The chemical problem at this site, on a DUF2591 domain-containing protein from Pseudomonas, is that charged and greasy groups sit side by side. Its strands mix glutamates with valines and a leucine, and the adjoining helices add arginines. A binder has to cover nonpolar surface while compensating any polar group that it takes out of water.

The target sequence is: MSVVEVELRDLEGWALGWAVAQVLGVEVKLSAPHNGTYWRVALASTGYAYRPSTDWNQGGPLMDKYAKCFGMVTDSEPPKFRAFAHDAGPVGFCRIAGGSTILEAFCRALVRLHRGDVVLVPEVLVKPVEVAANAARPV

The starting binder is a nanobody (VHH) of 117 residues: EVQLVESGGGLVQPGGSLTLSCAASGFTVEDFNNAWYRQAPGKKRELVAFINTGGHTQYMDSVKGRFTISRDNAKNSVYLQMNSLRAEDTAVYYCAARPSSRTSRSWGQGTLVTVSS

Backbone model:
């Protein structure tokens, strides 16, 4: 499938869930649009939606395992969240990321830890922009 | 001016190996996100391998474990090591670079890789 580069700070929703699955080795598939909906991410094993950045049943266990800390940043309106994700690897690296929710911040931090500030995601999971429709456009 | 020049393409047997090179000028490769794309006849150009400014790499699923992207800062060059080549890897390979996902990519001219017995 076609993939595109996405800045970590712009990574959200289904694209963020897909990136988390790649980082963790969770086998997923893309579910086609239905009744004007968007492409979605589903677990290959069950067909259930995979959205750890919005579903506490999926994101909570990941935070229990990989979050170092998290909290609200009160200097903005509306308030935002930060989270630190860490891997139990031999170096013990951690990374911070921000988001509009705890789960979003944590999922971004987990992805950042393994993929850095720019990640590849399937194009169909990213909201279309008119610039992307003209791939041959000179700049 | 940013310029990218690919080389190293050619004819190779299935299961063989090939190293593509991308010589860059007008920028420092480690300050840019670098990628290899490929385009087979009648197909859309697709990203094959990616390395960001922090050195993190990502690959399309079909090449993962077979291809390796790397940089050589002393030569200001980006490489694609291709192992265990298959017929479906036949394509024109393009080097691409940009400082961020918000800017236009710079492209090389392409180098043809043909995998055939």
């Amino acid at each position: 499938m076609s993939v595109v580069e996405v800045e970590l700070r712009d990574l959200e929703g289904w694209a963020l869930g897909w990136a988390v699955a790649q980082v963790l080795g969770v086998e997923v598939k893309l579910s086609a649009p239905h009744n004007g909906t968007y492409w979605r991410v589903a677990l290959a094993s069950t067909g259930y939606a995979y959205r750890p950045s919005t579903d506490w049943n999926q994101g909570g266990p990941l935070m229990d395992k990989y979050a170092k800390c998290f909290g609200m940043v009160t200097d903005s309106e509306p308030p935002k969240f930060r989270a630190f994700a860490h891997d139990a690897g031999p170096v013990g690296f951690c990374r911070i990321a921000g988001g509009s929710t705890i789960l979003e911040a944590f999922c971004r931090a987990l992805v950042r830890l393994h993929r850095g500030d720019v990640v590849l995601v399937p194009e169909v999971l990213v909201k279309p922009v008119e610039v992307a429709a003209n791939a041959a456009r000179p700049v | 001016e940013v310029q990218l020049v690919e080389s190293g393409g050619g004819l190779v047997q299935p299961g063989g190996s090939l190293t593509l090179s991308c010589a860059a000028s007008g920028f420092t490769v480690e300050d840019f996100n670098n990628a290899w794309y490929r385009q087979a006849p009648g197909k859309k150009r697709e990203l094959v391998a990616f390395i960001n400014t922090g050195g993190h790499t990502q690959y399309m699923d079909s090449v993962k474990g077979r291809f390796t992207i790397s940089r050589d800062n002393a030569k200001n060059s980006v490489y694609l090591q291709m192992n265990s080549l298959r017929a479906e890897d036949t394509a024109v390979y393009y080097c691409a670079a940009r400082p961020s996902s918000r800017t236009s990519r710079s492209w090389g001219q392409g180098t043809l890789v043909t995998v055939s017995s």

Every structure and every effect on binding described here comes from a computer model, and none has been measured. Numbering runs sequentially along each chain and follows no antibody scheme. Each mutant is made from the best design so far, called the baseline, and ranked against it.

R98K replaces an arginine in the binder's CDR3 with lysine. The starting design has no dependable placement on the target, so no partners can be assigned to Arg98. The computed binding call for R98K is a loss. The mutant is not placed reliably either, so contacts cannot explain the result, though positive charge alone appears insufficient here.

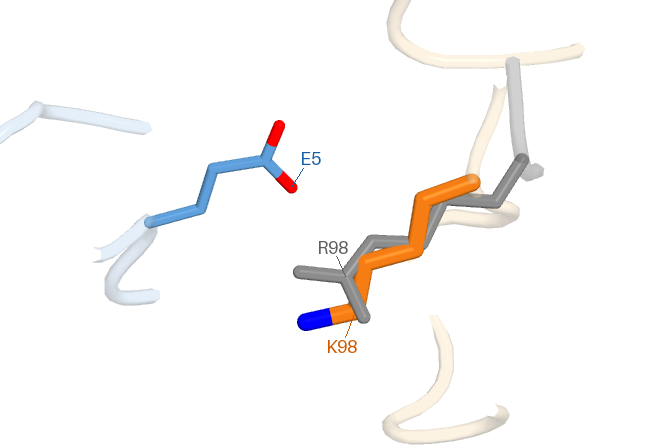
R98K is shown with target Glu5, with the old side chain in gray, the new one in orange and the target in blue. These views use one predicted model apiece and draw its polar contacts as dashes; only those that persist from model to model count as bonds in the text.

R98G removes the same side chain altogether, again from the unplaced starting design. In the model, R98G seems to diminish affinity. The complex remains unresolved. Since lysine and glycine both fall short, the guanidinium group of arginine may be what matters, and Arg98 stays.

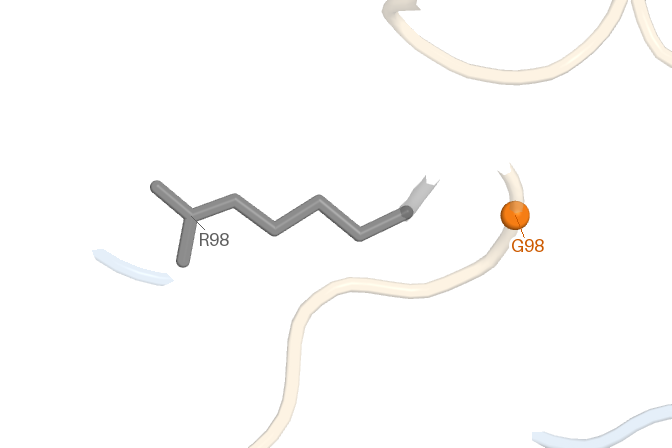
R98G is shown with the old binder laid onto the new pose and no target residue near enough to draw.

S101L swaps a small polar CDR3 residue, whose contacts are likewise unknown, for leucine. The predicted complex with the binder bearing S101L is likely tighter than with the baseline. The nanobody now takes a definite position, with Leu101 resting against target Glu5, Val6, Glu7 and Val118. Leucine probably anchors the loop by covering the valines and the carbon stems of the glutamates. S101L joins the baseline.

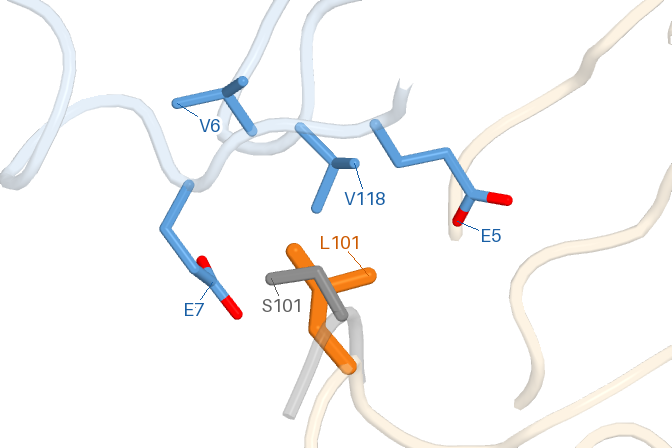
S101L is shown with target Glu5, Val6, Glu7 and Val118.

N52H puts a histidine in CDR2, where the binder's Asn52 hydrogen-bonds to the backbone of target Arg115 and Val118. In the N52H variant, the modelled interaction with the target is greatly weakened. The binder loses its defined position, perhaps because the larger ring cannot present its polar atoms where the amide does.

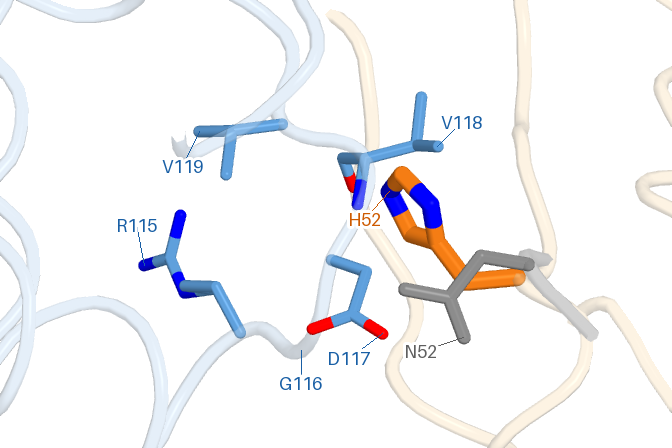
N52H is laid onto the earlier design's pose, beside target Arg115 through Val119.

L101F exchanges the binder's leucine, which lies against target Glu5, Val6, Glu7 and Val118, for phenylalanine. Introduced into this binder, L101F is a major predicted setback for binding. No trustworthy arrangement of the two proteins emerges. Both side chains are hydrophobic, which points to size or shape as the difficulty.

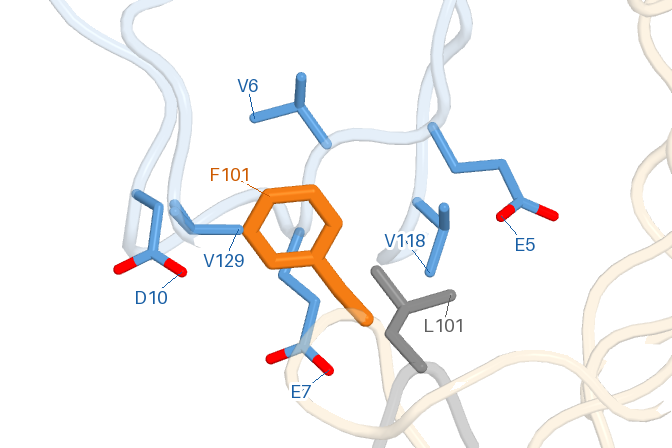
L101F is shown with target Glu5, Val6, Glu7, Asp10, Val118 and Val129.

N52M sets a flexible methionine in place of the binder amide that bonds to the main chain of target Arg115 and Val118. When introduced into this binder, N52M is expected to impair binding severely. The model no longer settles on a complex. Methionine has no side-chain hydrogen-bond donor, so it plausibly leaves the target backbone without a partner.

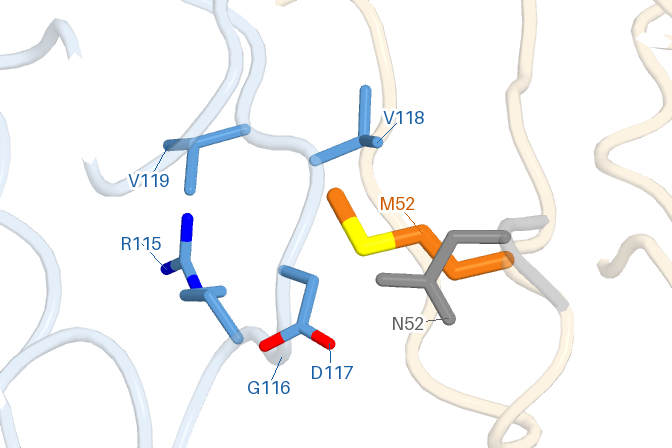
N52M is laid onto the earlier design's pose, with target Arg115 through Val119 drawn.

L101Y brings tyrosine to the CDR3 position where leucine covers target Glu5, Val6, Glu7 and Val118. The predicted binding call for L101Y is a heavy loss. The binder's placement becomes uncertain, as with phenylalanine. A hydroxyl does not rescue the ring, suggesting that this patch accommodates a branched aliphatic group better than a flat aromatic one.

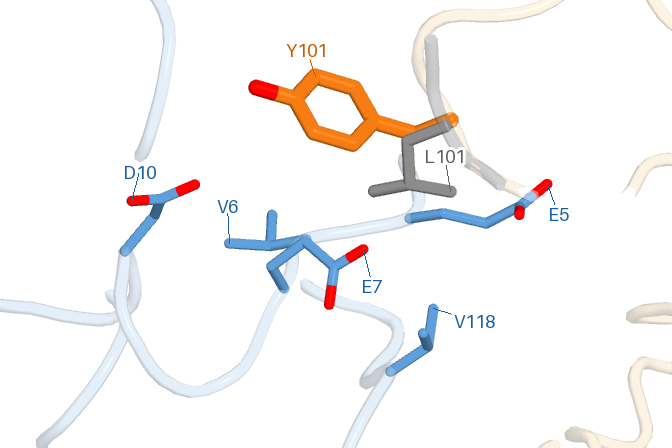
L101Y is laid onto the earlier design's pose, near target Glu5, Val6, Glu7, Asp10 and Val118.

N52L replaces the binder's Asn52, the partner of the target backbone at Arg115 and Val118, with a nonpolar residue of similar size and branching. N52L seems to diminish predicted affinity sharply. No reliable complex remains. Because the shape changes little, the loss of amide hydrogen bonding is a likelier cause than crowding.

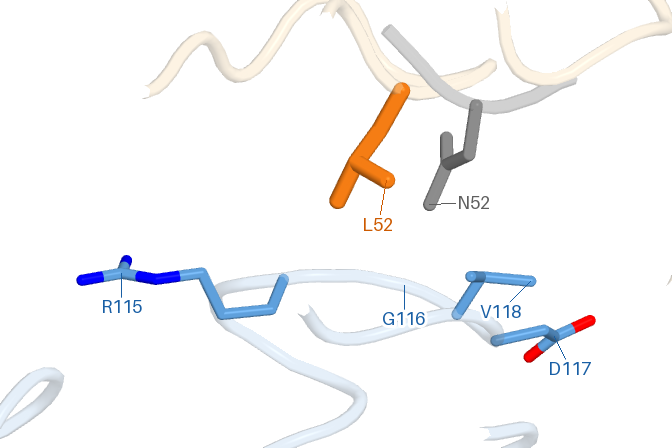
N52L is shown with target Arg115, Gly116, Asp117 and Val118.

Q58V shortens another CDR2 residue. The binder's Gln58 lies along target Arg115, Val119 and Leu120, and hydrogen-bonds to Arg115 and to the backbone of Leu120. The modelled complex bearing Q58V is likely far looser than with the baseline. Its geometry cannot be pinned down. Valine presumably lacks both the reach and the polar tip that these contacts require.

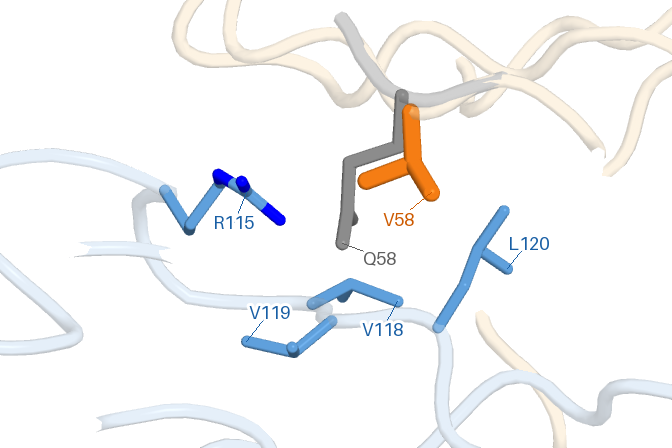
Q58V is laid onto the earlier design's pose, beside target Arg115, Val118, Val119 and Leu120.

R105Y changes a CDR3 arginine that forms a salt bridge with target Glu5. In the R105Y variant, the computed interaction with the target is weakened. The binder stays docked, and Tyr105 both touches Glu5 and hydrogen-bonds to it. Meanwhile, a hydrogen bond to the backbone of target Val118 passes from binder Asn52 to Gln58. A neutral hydroxyl is probably an incomplete substitute for a positive charge beside the carboxylate.

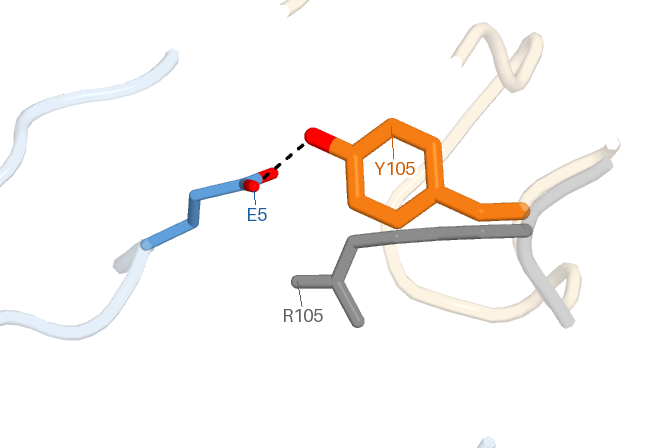
R105Y is shown with target Glu5.

N52K offers a long, charged lysine where the binder's asparagine meets the backbone of target Arg115 and Val118. Introduced into this binder, N52K is a large setback for predicted binding. The nanobody has no clear position. Lysine can donate hydrogen bonds, so its failure alongside histidine, methionine and leucine suggests a need for the particular geometry of a short, neutral amide.

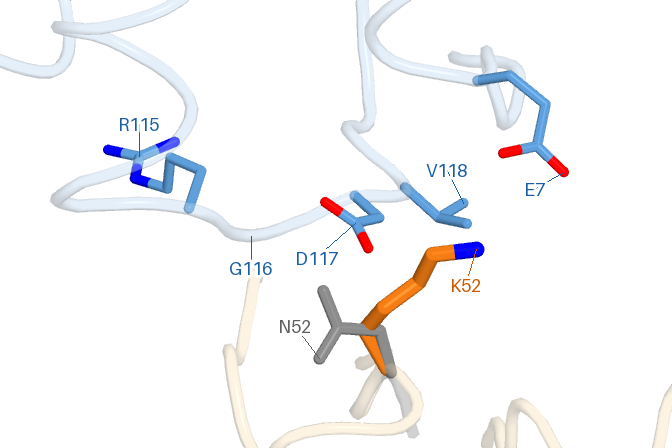
N52K is laid onto the earlier design's pose, with target Glu7 and Arg115 through Val118.

F50K places lysine in CDR2, where the ring of the binder's Phe50 sits against target Glu5, Val118 and Leu120. When introduced into this binder, F50K is predicted to impair binding greatly. The model finds no convincing way to dock it. Any attraction to Glu5 is apparently outweighed by losing the ring and bringing a charge next to hydrophobic side chains.

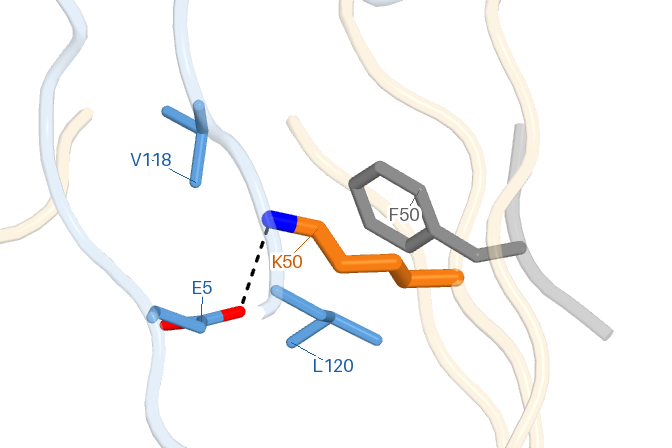
F50K is shown with target Glu5, Val118 and Leu120.

H56T substitutes threonine for a CDR2 histidine that leans on target His114, Arg115 and Gly116. The computed binding call for H56T is a large gain. Thr56 touches only Arg115, but the interface adjusts elsewhere. In the binder's framework, Tyr37 gains a hydrogen bond to target Glu5, and Leu47 comes into contact with the same residue. Binder Gln58 takes over the bond to the Val118 backbone from Asn52 and gives up its hydrogen bond to Arg115. The smaller side chain may let the whole nanobody seat better against the strands. H56T is carried forward with S101L.

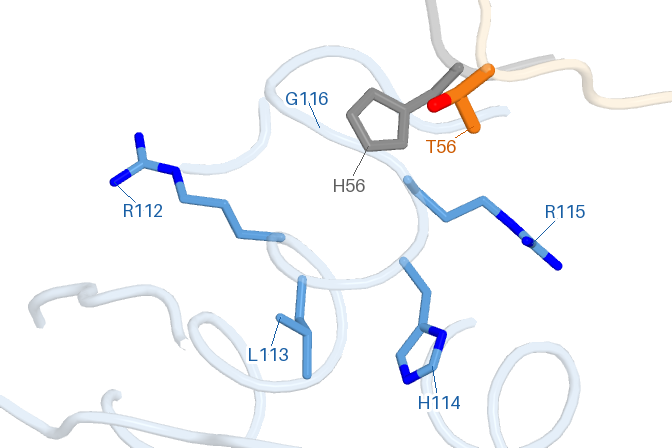
H56T is shown with target Arg112 through Gly116.

E30S removes a negative charge from the binder's CDR1, at a position with no lasting contact with the target. E30S seems to enhance affinity in the model. Ser30 has no consistent partner either, so the contacts do not explain the gain. Reduced long-range repulsion from the target's acidic residues is one possibility. E30S is added to the baseline.

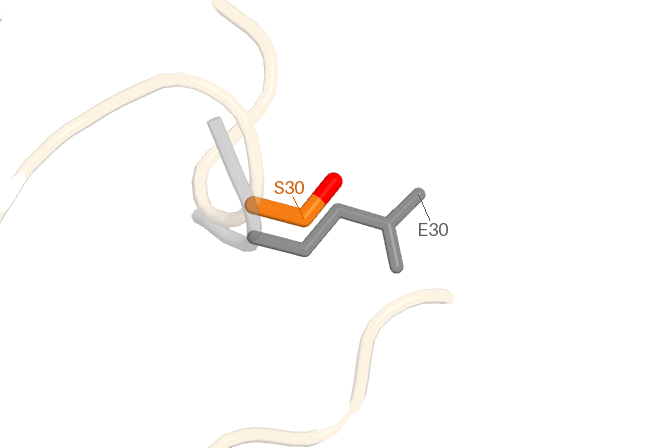
E30S is shown with no target residue close enough to draw.

Q58F installs an aromatic ring at the binder's Gln58, which in this baseline contacts target Arg115, Val119 and Leu120 and bonds to the backbone of Val118 and Leu120. The predicted complex bearing Q58F is likely much looser than with the baseline. The binding mode becomes indeterminate. With small and large hydrophobic replacements both faring badly, the amide's hydrogen bonds look like the important feature.

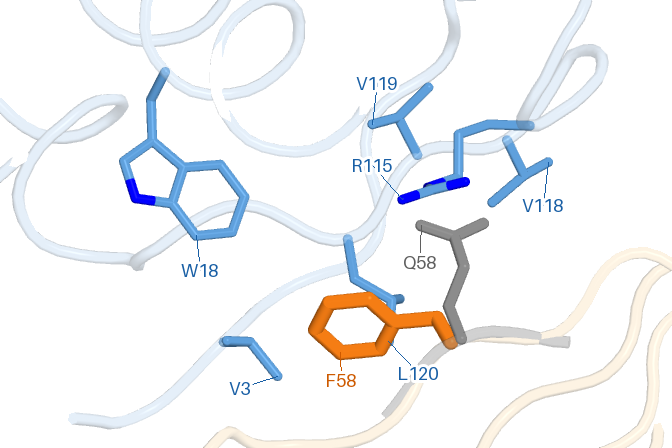
Q58F is laid onto the earlier design's pose, among target Val3, Trp18, Arg115, Val118, Val119 and Leu120.

F50V trims the binder ring that covers target Glu5, Val118 and Leu120 to a small aliphatic group. In the F50V variant, the modelled interaction is greatly weakened. The binder still docks, and Val50 reaches Glu5 and Leu120 but no longer Val118. Binder Tyr37 loses its hydrogen bond to Glu5, and a new salt bridge from binder Arg102 to target Asp10 does not make up the difference. Taken with F50K, this suggests that the position needs bulk as well as hydrophobicity.

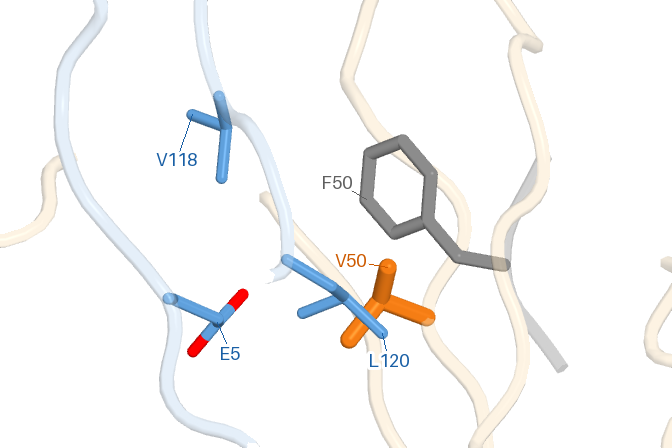
F50V is shown with target Glu5, Val118 and Leu120.

The best design of the series carries E30S, H56T and S101L. It ranks far above the start and has a confidently predicted interface. Its sequence is: EVQLVESGGGLVQPGGSLTLSCAASGFTVSDFNNAWYRQAPGKKRELVAFINTGGTTQYMDSVKGRFTISRDNAKNSVYLQMNSLRAEDTAVYYCAARPSLRTSRSWGQGTLVTVSS

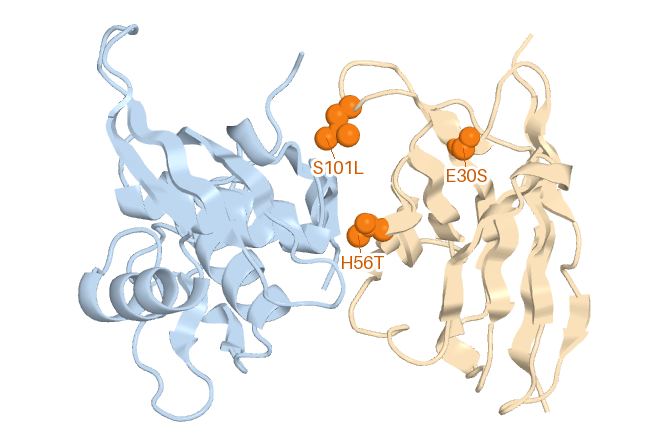
The whole final complex is shown with the target in pale blue, the binder in pale orange and the side chains changed by E30S, H56T and S101L as orange spheres.

The predictions favor a binder that surrounds target Glu5 with complementary groups. In the best design, binder Arg98 and Arg105 form salt bridges with it and Tyr37 adds a hydrogen bond. Beside these, they favor well-fitted nonpolar cover for the target's strands: a large ring at binder position 50 over Val118 and Leu120, and a leucine at 101 over Val6 and Val118. Binder Leu47 extends this cover to target Val3, although neither it nor Tyr37 is tested by mutation.

Along the target backbone from Arg115 to Leu120, the predictions favor amides, with asparagine at binder position 52 and glutamine at 58. They also prefer a compact threonine to histidine at 56, and serine to glutamate at 30. The changes they count against are giving up either amide, replacing Arg98 or Arg105, putting an aromatic ring at 101, and making position 50 small or charged.